# Antibody Fv variants against a Bacteroides RelE/StbE toxin

The target is a RelE/StbE family addiction module toxin from Bacteroides, or possibly one domain of it: MKIQYDIEAKRQIGEIFKYGKMKFGVQTALKYKEKLREKISTLKQNPLIGNIEWLLTDEEHEYRFLLVKPYKIIYSIKGDIIRIHLFWHIHRNPDILKDYPIGVCEEVSPYGKM

The starting binder is an antibody Fv: VH: QVQLQESGPGLVKPSETLSLTCTVSGFSISRAFMHWVRQAPGKGLEWLGVIYRDSQIQYNTPFTSRLTISVDTSKNQFSLKLSSVTAADTAVYYCARSKLHALAHWGQGTLVTVSS VL: EIVLTQSPDFQSVTPKEKVTITCRASQSVQSFLHWYQQKPDQSPKLLIKHAKKLESGIPSRFSGSGSGTDFTLTINSLEAEDAATYYCQQSQEFPLTFGQGTKLEIK

This is the structural model for those sequences.
């Protein structure tokens, strides 16, 4: 299984890291980025481990997510490719995110058209 | 043509288990989003739960301890069991299929009365 | 849990009038709001999906509008056959919830 990041997902990772480094320091930002990477890497061995995302899934298209608070990692599977579509912030309340950066991703956090 | 039809006993004694089956035709249940919805006499609609992608299940919160939804893909059927019923469970029970999250297809409903 | 509040609960209306029914959500449901018509002794029937999209086979006098928390179902020129109870329903998050219903009668 190969993991591919959509352009929006790549942009969002960059924004999450940049914000985290600026607000909380580089060590916190790196630790969180590694959490994201480790969680995503589990999909190589178990692509179906994420829960089905109700809002995006229909009879023809299945989307799943992994949770690394405060973000949902939205992905889908086609053949041997796992596509990472975006990082979705689960809340807009800053108090929920005291331990993690809140970045530009909140402003792109709505499930846009995929 | 898509059809959904509820079947089961119309009368259930208090404390027993209410069991209903929805038989479908015109589509494959294995990818479908299948719901149970009920309506007490003279009241509004109450969502009970959904099973989708033949294995994902969500129950309405008050029913999590009493409600079981299951599917038999070989028979194109899905089922509801509601344990420990009371008179408050008297209602018309509907099965429904959602398309793009809207409940597009409904069975005709079956009245279940809980009475001693 | 998202509470949907419809207004009015009941309305007696004259044929050919424009009828407006509202649905307010306790938190944003984006566009994941749907409208149903239920006539006496019948199953609910999907009218409007995703706030604005008319379901196939539904007369064009029905329309929907809104997003977020405030939604409206409009019947532009009421016909006698439109006498029914109308429900909104959200699918943004579990549990799925319905509004309490709006009953329309013909004067």

Numbering is sequential along each chain, and binder residues are labelled VH or VL. All structures and binding outcomes described here come from computational prediction, not from measurement.

Much of the site lies in target loops, where hydrophobic Ile52, Trp54 and Leu55 lead into Thr57 and an acidic run of Asp58, Glu59, Glu60 and Glu62. The target also offers Arg64 on a strand, Asn93 in a loop, and Pro94, Asp95 and Lys98 in a helix. In the starting model, both antibody chains gather around target Trp54 and Leu55, while VH faces the acidic run. Each candidate is made from, and compared with, the best design so far, called the parent sequence.

Candidate 1. VL Q92L replaces a CDR-L3 glutamine that only grazes target Trp54 and Leu55. The modelled interaction gets much stronger, and this becomes the parent sequence. The leucine rests against target Leu55 and Pro94, probably bridging two nonpolar spots that a polar amide suits poorly. Other contacts adjust too: for example, VH Phe33 reaches target Ile52, while VH Leu100 leaves target Asp58.

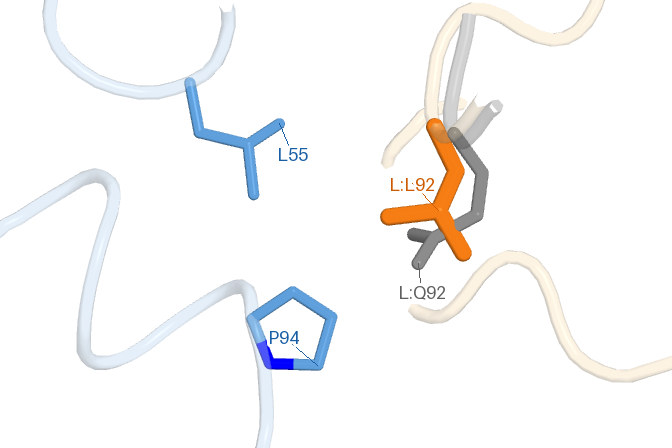
VL Q92L, with the old binder laid onto the new pose, showing the old side chain in gray, the new one in orange, and target Leu55 and Pro94 in blue. Each close-up shows one of several predicted models, with close polar atoms joined by dashes; a bond that most other predictions lack is treated as absent in the text.

Candidate 2. VL F32W enlarges a CDR-L1 ring that lies against target Leu55, Pro94, Asp95 and Lys98. It ranks far lower than the parent sequence. Tryptophan keeps the Leu55 contact and hydrogen-bonds to Asp95 but gives up Pro94 and Lys98, and VH His101 and VL His50 also lose target Lys98. The larger ring seems to fit poorly against the helix, at a cost the new hydrogen bonding does not repay.

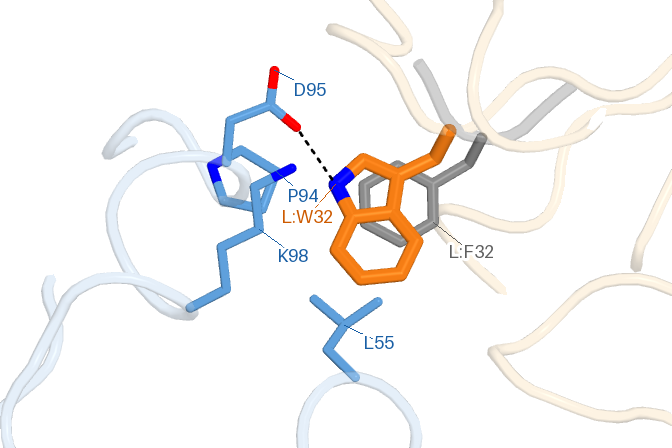
VL F32W with target Leu55, Pro94, Asp95 and Lys98.

Candidate 3. VH F33M puts a flexible chain in place of the CDR-H1 ring that contacts target Ile52, Trp54 and Thr57. The mutation is predicted to impair binding severely. Methionine still meets Trp54 and Thr57 but trades Ile52 for Asp58. Hydrophobicity alone is apparently not enough here, and the flat, rigid ring may be what fits the loop.

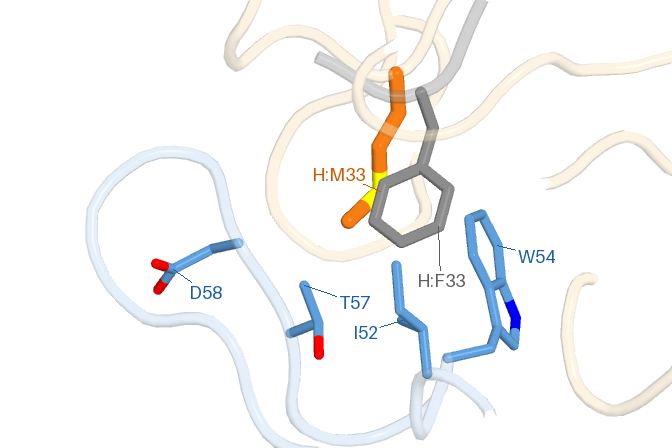
VH F33M beside target Ile52, Trp54, Thr57 and Asp58.

Candidate 4. VL F32H brings a smaller, polar ring to the position touching target Leu55, Pro94, Asp95 and Lys98. It comes out far behind in the prediction. Histidine makes only a hydrogen bond to Asp95, the binder shifts, and VH Tyr52 loses its hydrogen bond to target Glu62. The phenylalanine's broad nonpolar contact probably helps seat the Fv.

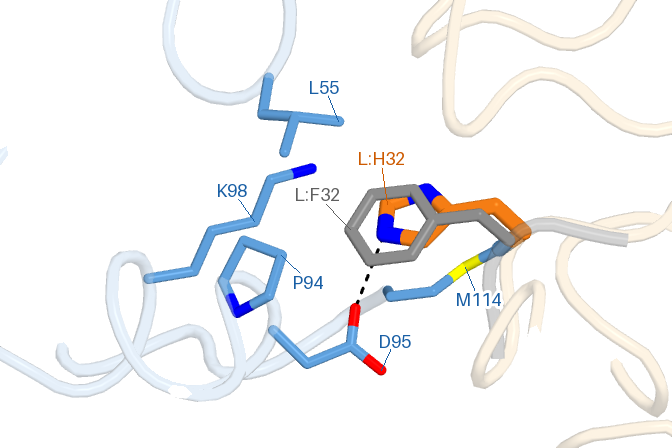
VL F32H with target Leu55, Pro94, Asp95, Lys98 and Met114.

Candidate 5. VH R31A trims a CDR-H1 arginine that leans on target Glu59. The mutation is predicted to be tolerated, with about the same rank, and is not carried forward. Alanine still touches Glu59, which suggests that the long, charged side chain adds little here.

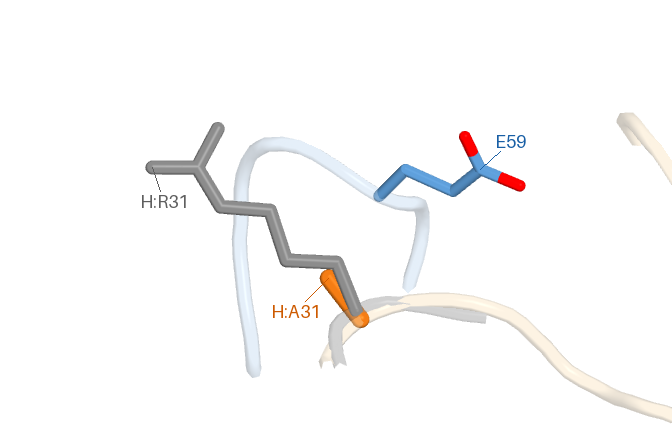
VH R31A next to target Glu59.

Candidate 6. VH K99H changes a CDR-H3 lysine that makes only glancing contact with target Glu59. The modelled interaction gets weaker. Histidine has no consistent partner on the target, so direct contacts explain little. Because histidine is mostly neutral, it may forfeit a longer-range attraction to the acidic loop.

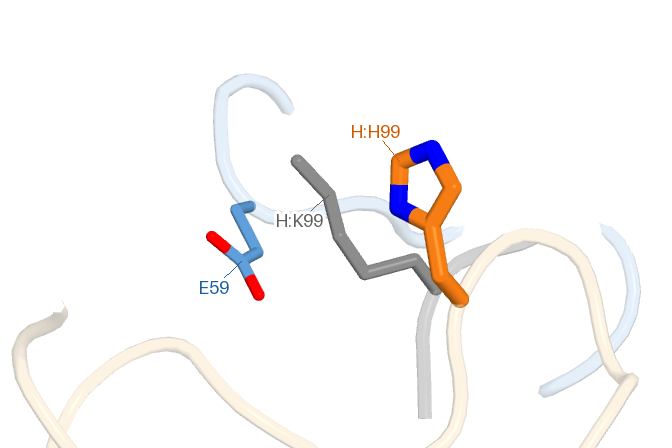
VH K99H with target Glu59.

Candidate 7. VH K99E reverses the charge of the same lysine at the edge of target Glu59. This is predicted to be very damaging. Glutamate likewise finds no lasting contact and is plausibly repelled by the acidic run. The order at this position, positive above neutral above negative, fits an electrostatic effect acting without a salt bridge.

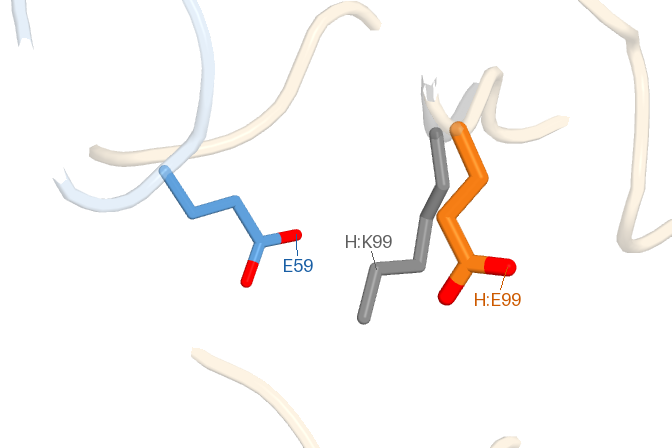
VH K99E with target Glu59.

Candidate 8. VL F94W adds bulk to a CDR-L3 ring that sits against target Trp54. The candidate ranks lower. The new tryptophan touches the same residue, so the contacts do not account for the drop. The compact phenyl ring may simply fit better.

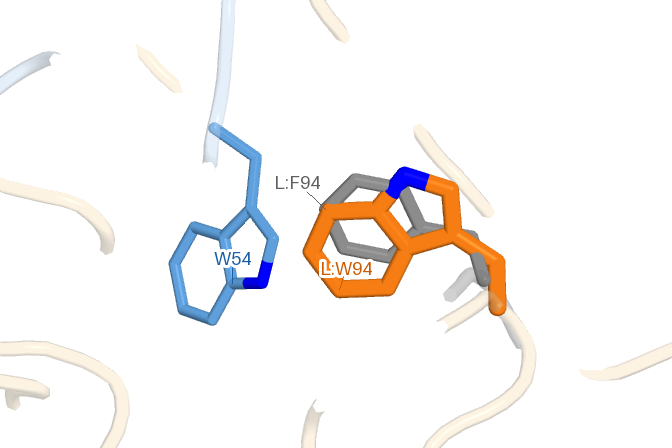
VL F94W beside target Trp54.

Candidate 9. VL F32Q substitutes a flexible amide for the ring spanning target Leu55, Pro94, Asp95 and Lys98. It is predicted to impair binding. Glutamine merely brushes Leu55, its position loses the helix contacts, and the binder moves on the target. As with histidine, a polar side chain seems unable to replace the phenylalanine's packing.

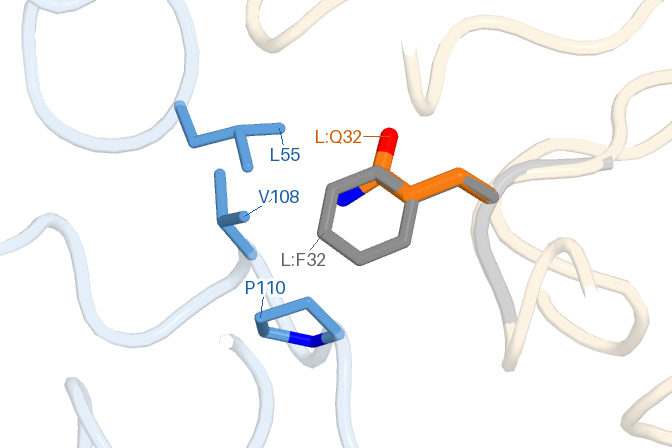
VL F32Q, with the old binder laid onto the new pose, shown with target Leu55, Val108 and Pro110.

Candidate 10. VH Y52I removes a CDR-H2 tyrosine that contacts target Ile52, Thr57 and Glu62 and hydrogen-bonds to the last. The prediction is about level, and the parent sequence stays. The isoleucine touches only target Ile52. Meanwhile, VH Phe33 exchanges target Ile52 for Asp58 and Glu59, and VH Arg53 gains a hydrogen bond to the target Asp58 backbone. These adjustments may offset the loss.

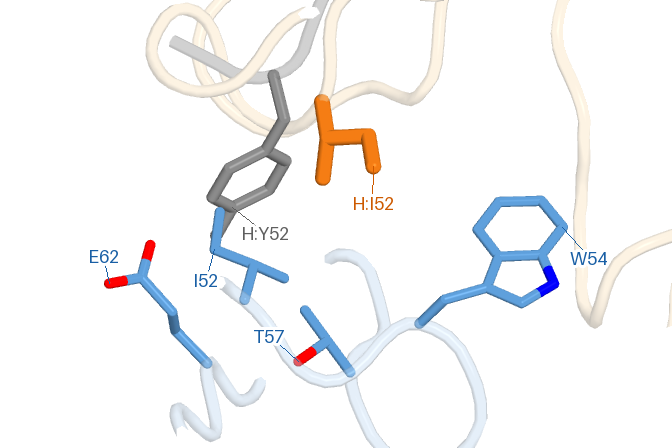
VH Y52I with target Ile52, Trp54, Thr57 and Glu62.

Candidate 11. VH R97S shortens the CDR-H3 residue that forms a salt bridge with target Glu59. The modelled interaction gets much weaker. Serine makes no stable contact with the target, and the lost charge pair is the likely cause. The contrast with VH Arg31 shows that arginines near the same glutamate can matter very differently.

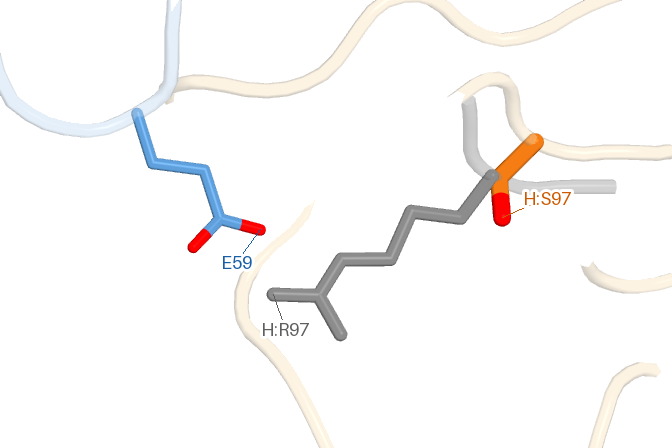
VH R97S with target Glu59.

Candidate 12. VL Q30Y places an aromatic ring where a CDR-L1 glutamine meets target Asn93 and Pro94. It comes out ahead in the prediction and becomes the parent sequence, retaining VL Q92L. Tyrosine has the same partners, so any explanation rests on the quality of the contact. Aromatic faces often stack well on proline, and that may be the benefit here.

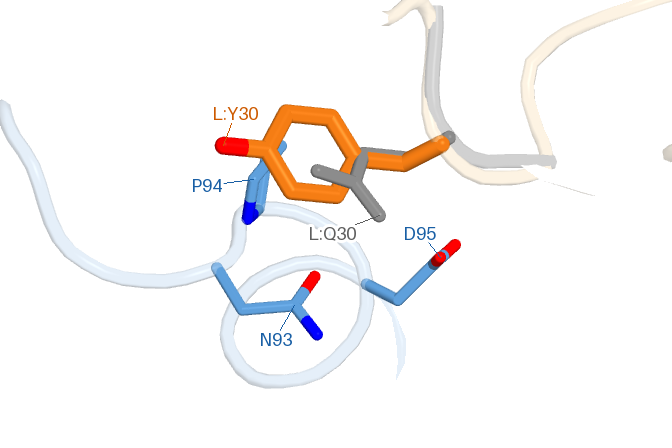
VL Q30Y beside target Asn93, Pro94 and Asp95.

Candidate 13. VH H101D alters a CDR-H3 histidine that hydrogen-bonds to the backbone of target Trp54 and Leu55 and nestles against both, as well as Lys98. It ranks below the parent sequence. Aspartate forms a salt bridge with Lys98 and still touches Trp54, but loses the backbone bonds and the Leu55 contact. The new charge pair appears to be worth less than the histidine's close fit to the loop.

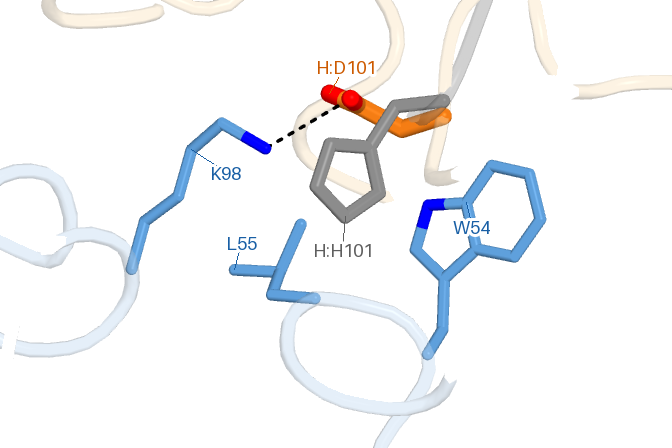
VH H101D with target Trp54, Leu55 and Lys98.

Candidate 14. VH Q56L replaces a CDR-H2 glutamine that touches target Ile52 and hydrogen-bonds to its backbone. The mutation is predicted to improve binding and joins the parent sequence. Leucine gives up the hydrogen bond but stays against Ile52, while neighbouring VH Ser55 gains a contact with target Ile52 and a hydrogen bond to target Arg64. Both the nonpolar match and the serine's new contacts could contribute.

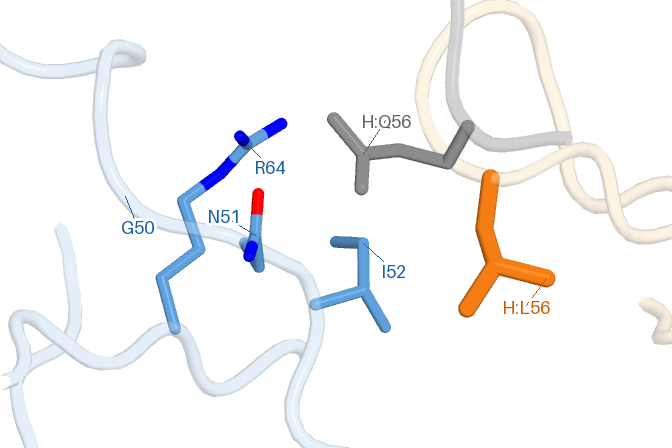
VH Q56L with target Gly50, Asn51, Ile52 and Arg64.

Candidate 15. VL F32H is now made in the parent sequence carrying VL Tyr30 and VH Leu56, where the phenylalanine still contacts target Leu55, Pro94, Asp95 and Lys98. The candidate falls behind in the prediction. Histidine again holds only a hydrogen bond to Asp95. VH His101 loses its bond to the target Leu55 backbone, and both it and VL His50 part from target Lys98. The gains elsewhere apparently do not make the phenyl ring dispensable.

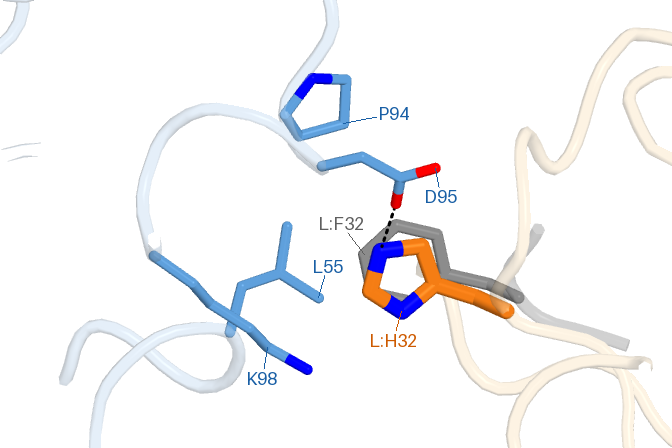
VL F32H beside target Leu55, Pro94, Asp95 and Lys98.

Candidate 16. VL F94Y adds a hydroxyl to the CDR-L3 ring adjoining target Trp54. The modelled interaction weakens. Tyrosine keeps that contact, leaving the cause unclear. Tyrosine and tryptophan both add size and a polar group, and this position may have little room for such additions.

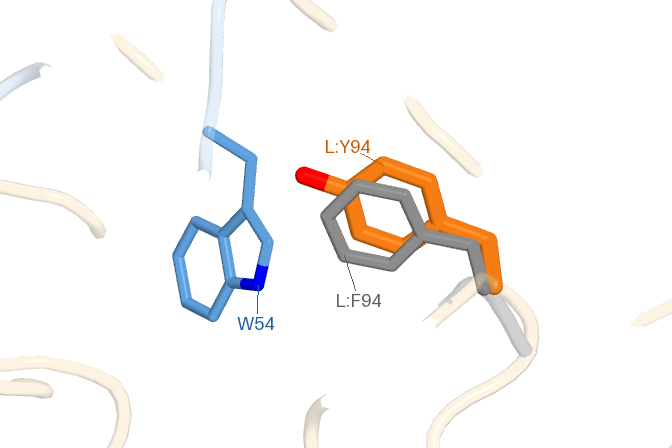
VL F94Y next to target Trp54.

Candidate 17. VH F33D exchanges the ring lying on target Ile52, Trp54 and Thr57 for a short acid. It ranks far lower. The binder's placement is too uncertain for new contacts to be read. A reasonable inference is that aspartate removes the aromatic packing, as methionine does, and also brings negative charge near the acidic loop.

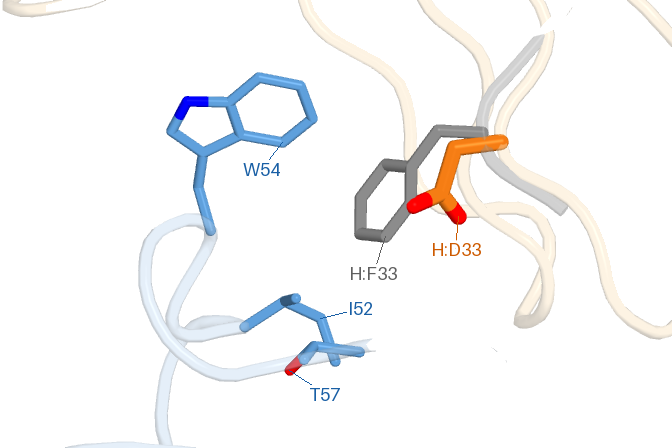
VH F33D, with the variant laid onto the earlier design's pose, shown with target Ile52, Trp54 and Thr57.

Candidate 18. VL S91G removes the side chain of a CDR-L3 residue whose backbone hydrogen-bonds to target Trp54. Predicted binding is essentially unchanged, and the parent sequence is kept. Glycine makes the same bond, which probably explains the tolerance, since a main-chain interaction need not depend on the side chain.

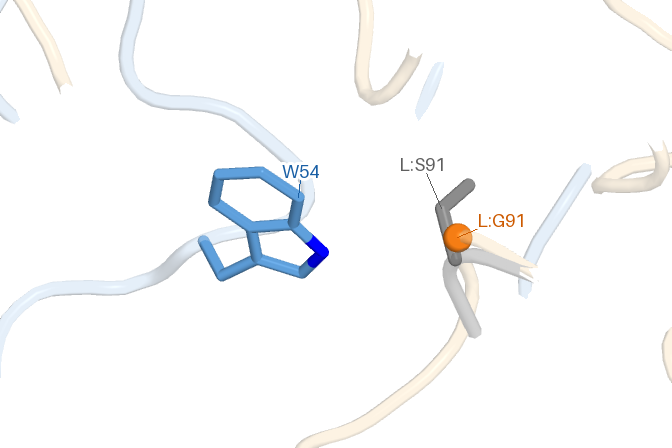
VL S91G with target Trp54.

The best design overall is candidate 14, which combines VL Q92L, VL Q30Y and VH Q56L. It ranks far higher than the start, and its interface is predicted with confidence.

Its sequence is: VH: QVQLQESGPGLVKPSETLSLTCTVSGFSISRAFMHWVRQAPGKGLEWLGVIYRDSLIQYNTPFTSRLTISVDTSKNQFSLKLSSVTAADTAVYYCARSKLHALAHWGQGTLVTVSS VL: EIVLTQSPDFQSVTPKEKVTITCRASQSVYSFLHWYQQKPDQSPKLLIKHAKKLESGIPSRFSGSGSGTDFTLTINSLEAEDAATYYCQQSLEFPLTFGQGTKLEIK

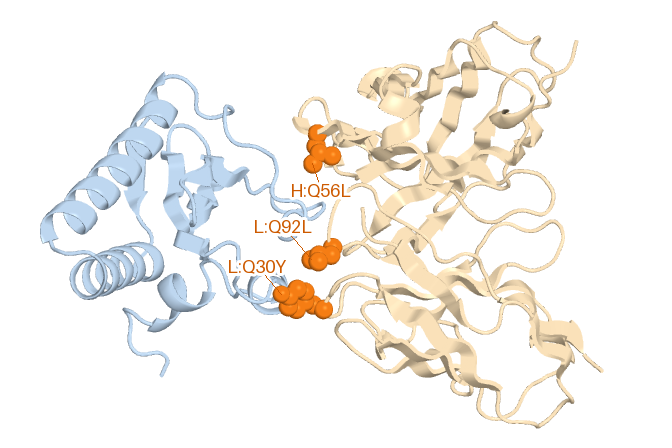
The whole final complex, with the target in pale blue, the binder in pale orange, and the side chains changed by VL Q92L, VL Q30Y and VH Q56L as orange spheres.

Against this target, the predictions favor well-fitted nonpolar side chains over the hydrophobic loop and the nearby helix. Phenylalanine outranks every alternative tried at VH 33 and VL 94, both beside target Trp54, and at VL 32, between target Leu55 and the helix. Around that core, glutamine is bettered by leucine at VL 92 and tyrosine at VL 30, both on target Pro94, and by leucine at VH 56, on target Ile52.

For the polar parts of the site, the predictions favor positive charge near target Glu59, from VH Arg97 and Lys99, and VH His101 bonded to the backbone of target Trp54 and Leu55. There is some freedom at VH 31, VH 52 and VL 91, each of which tolerates the one replacement tried. The changes to avoid are acids at VH 33, 99 or 101, resizing the core phenylalanines or making them polar, and trading broad packing for an isolated hydrogen bond or salt bridge.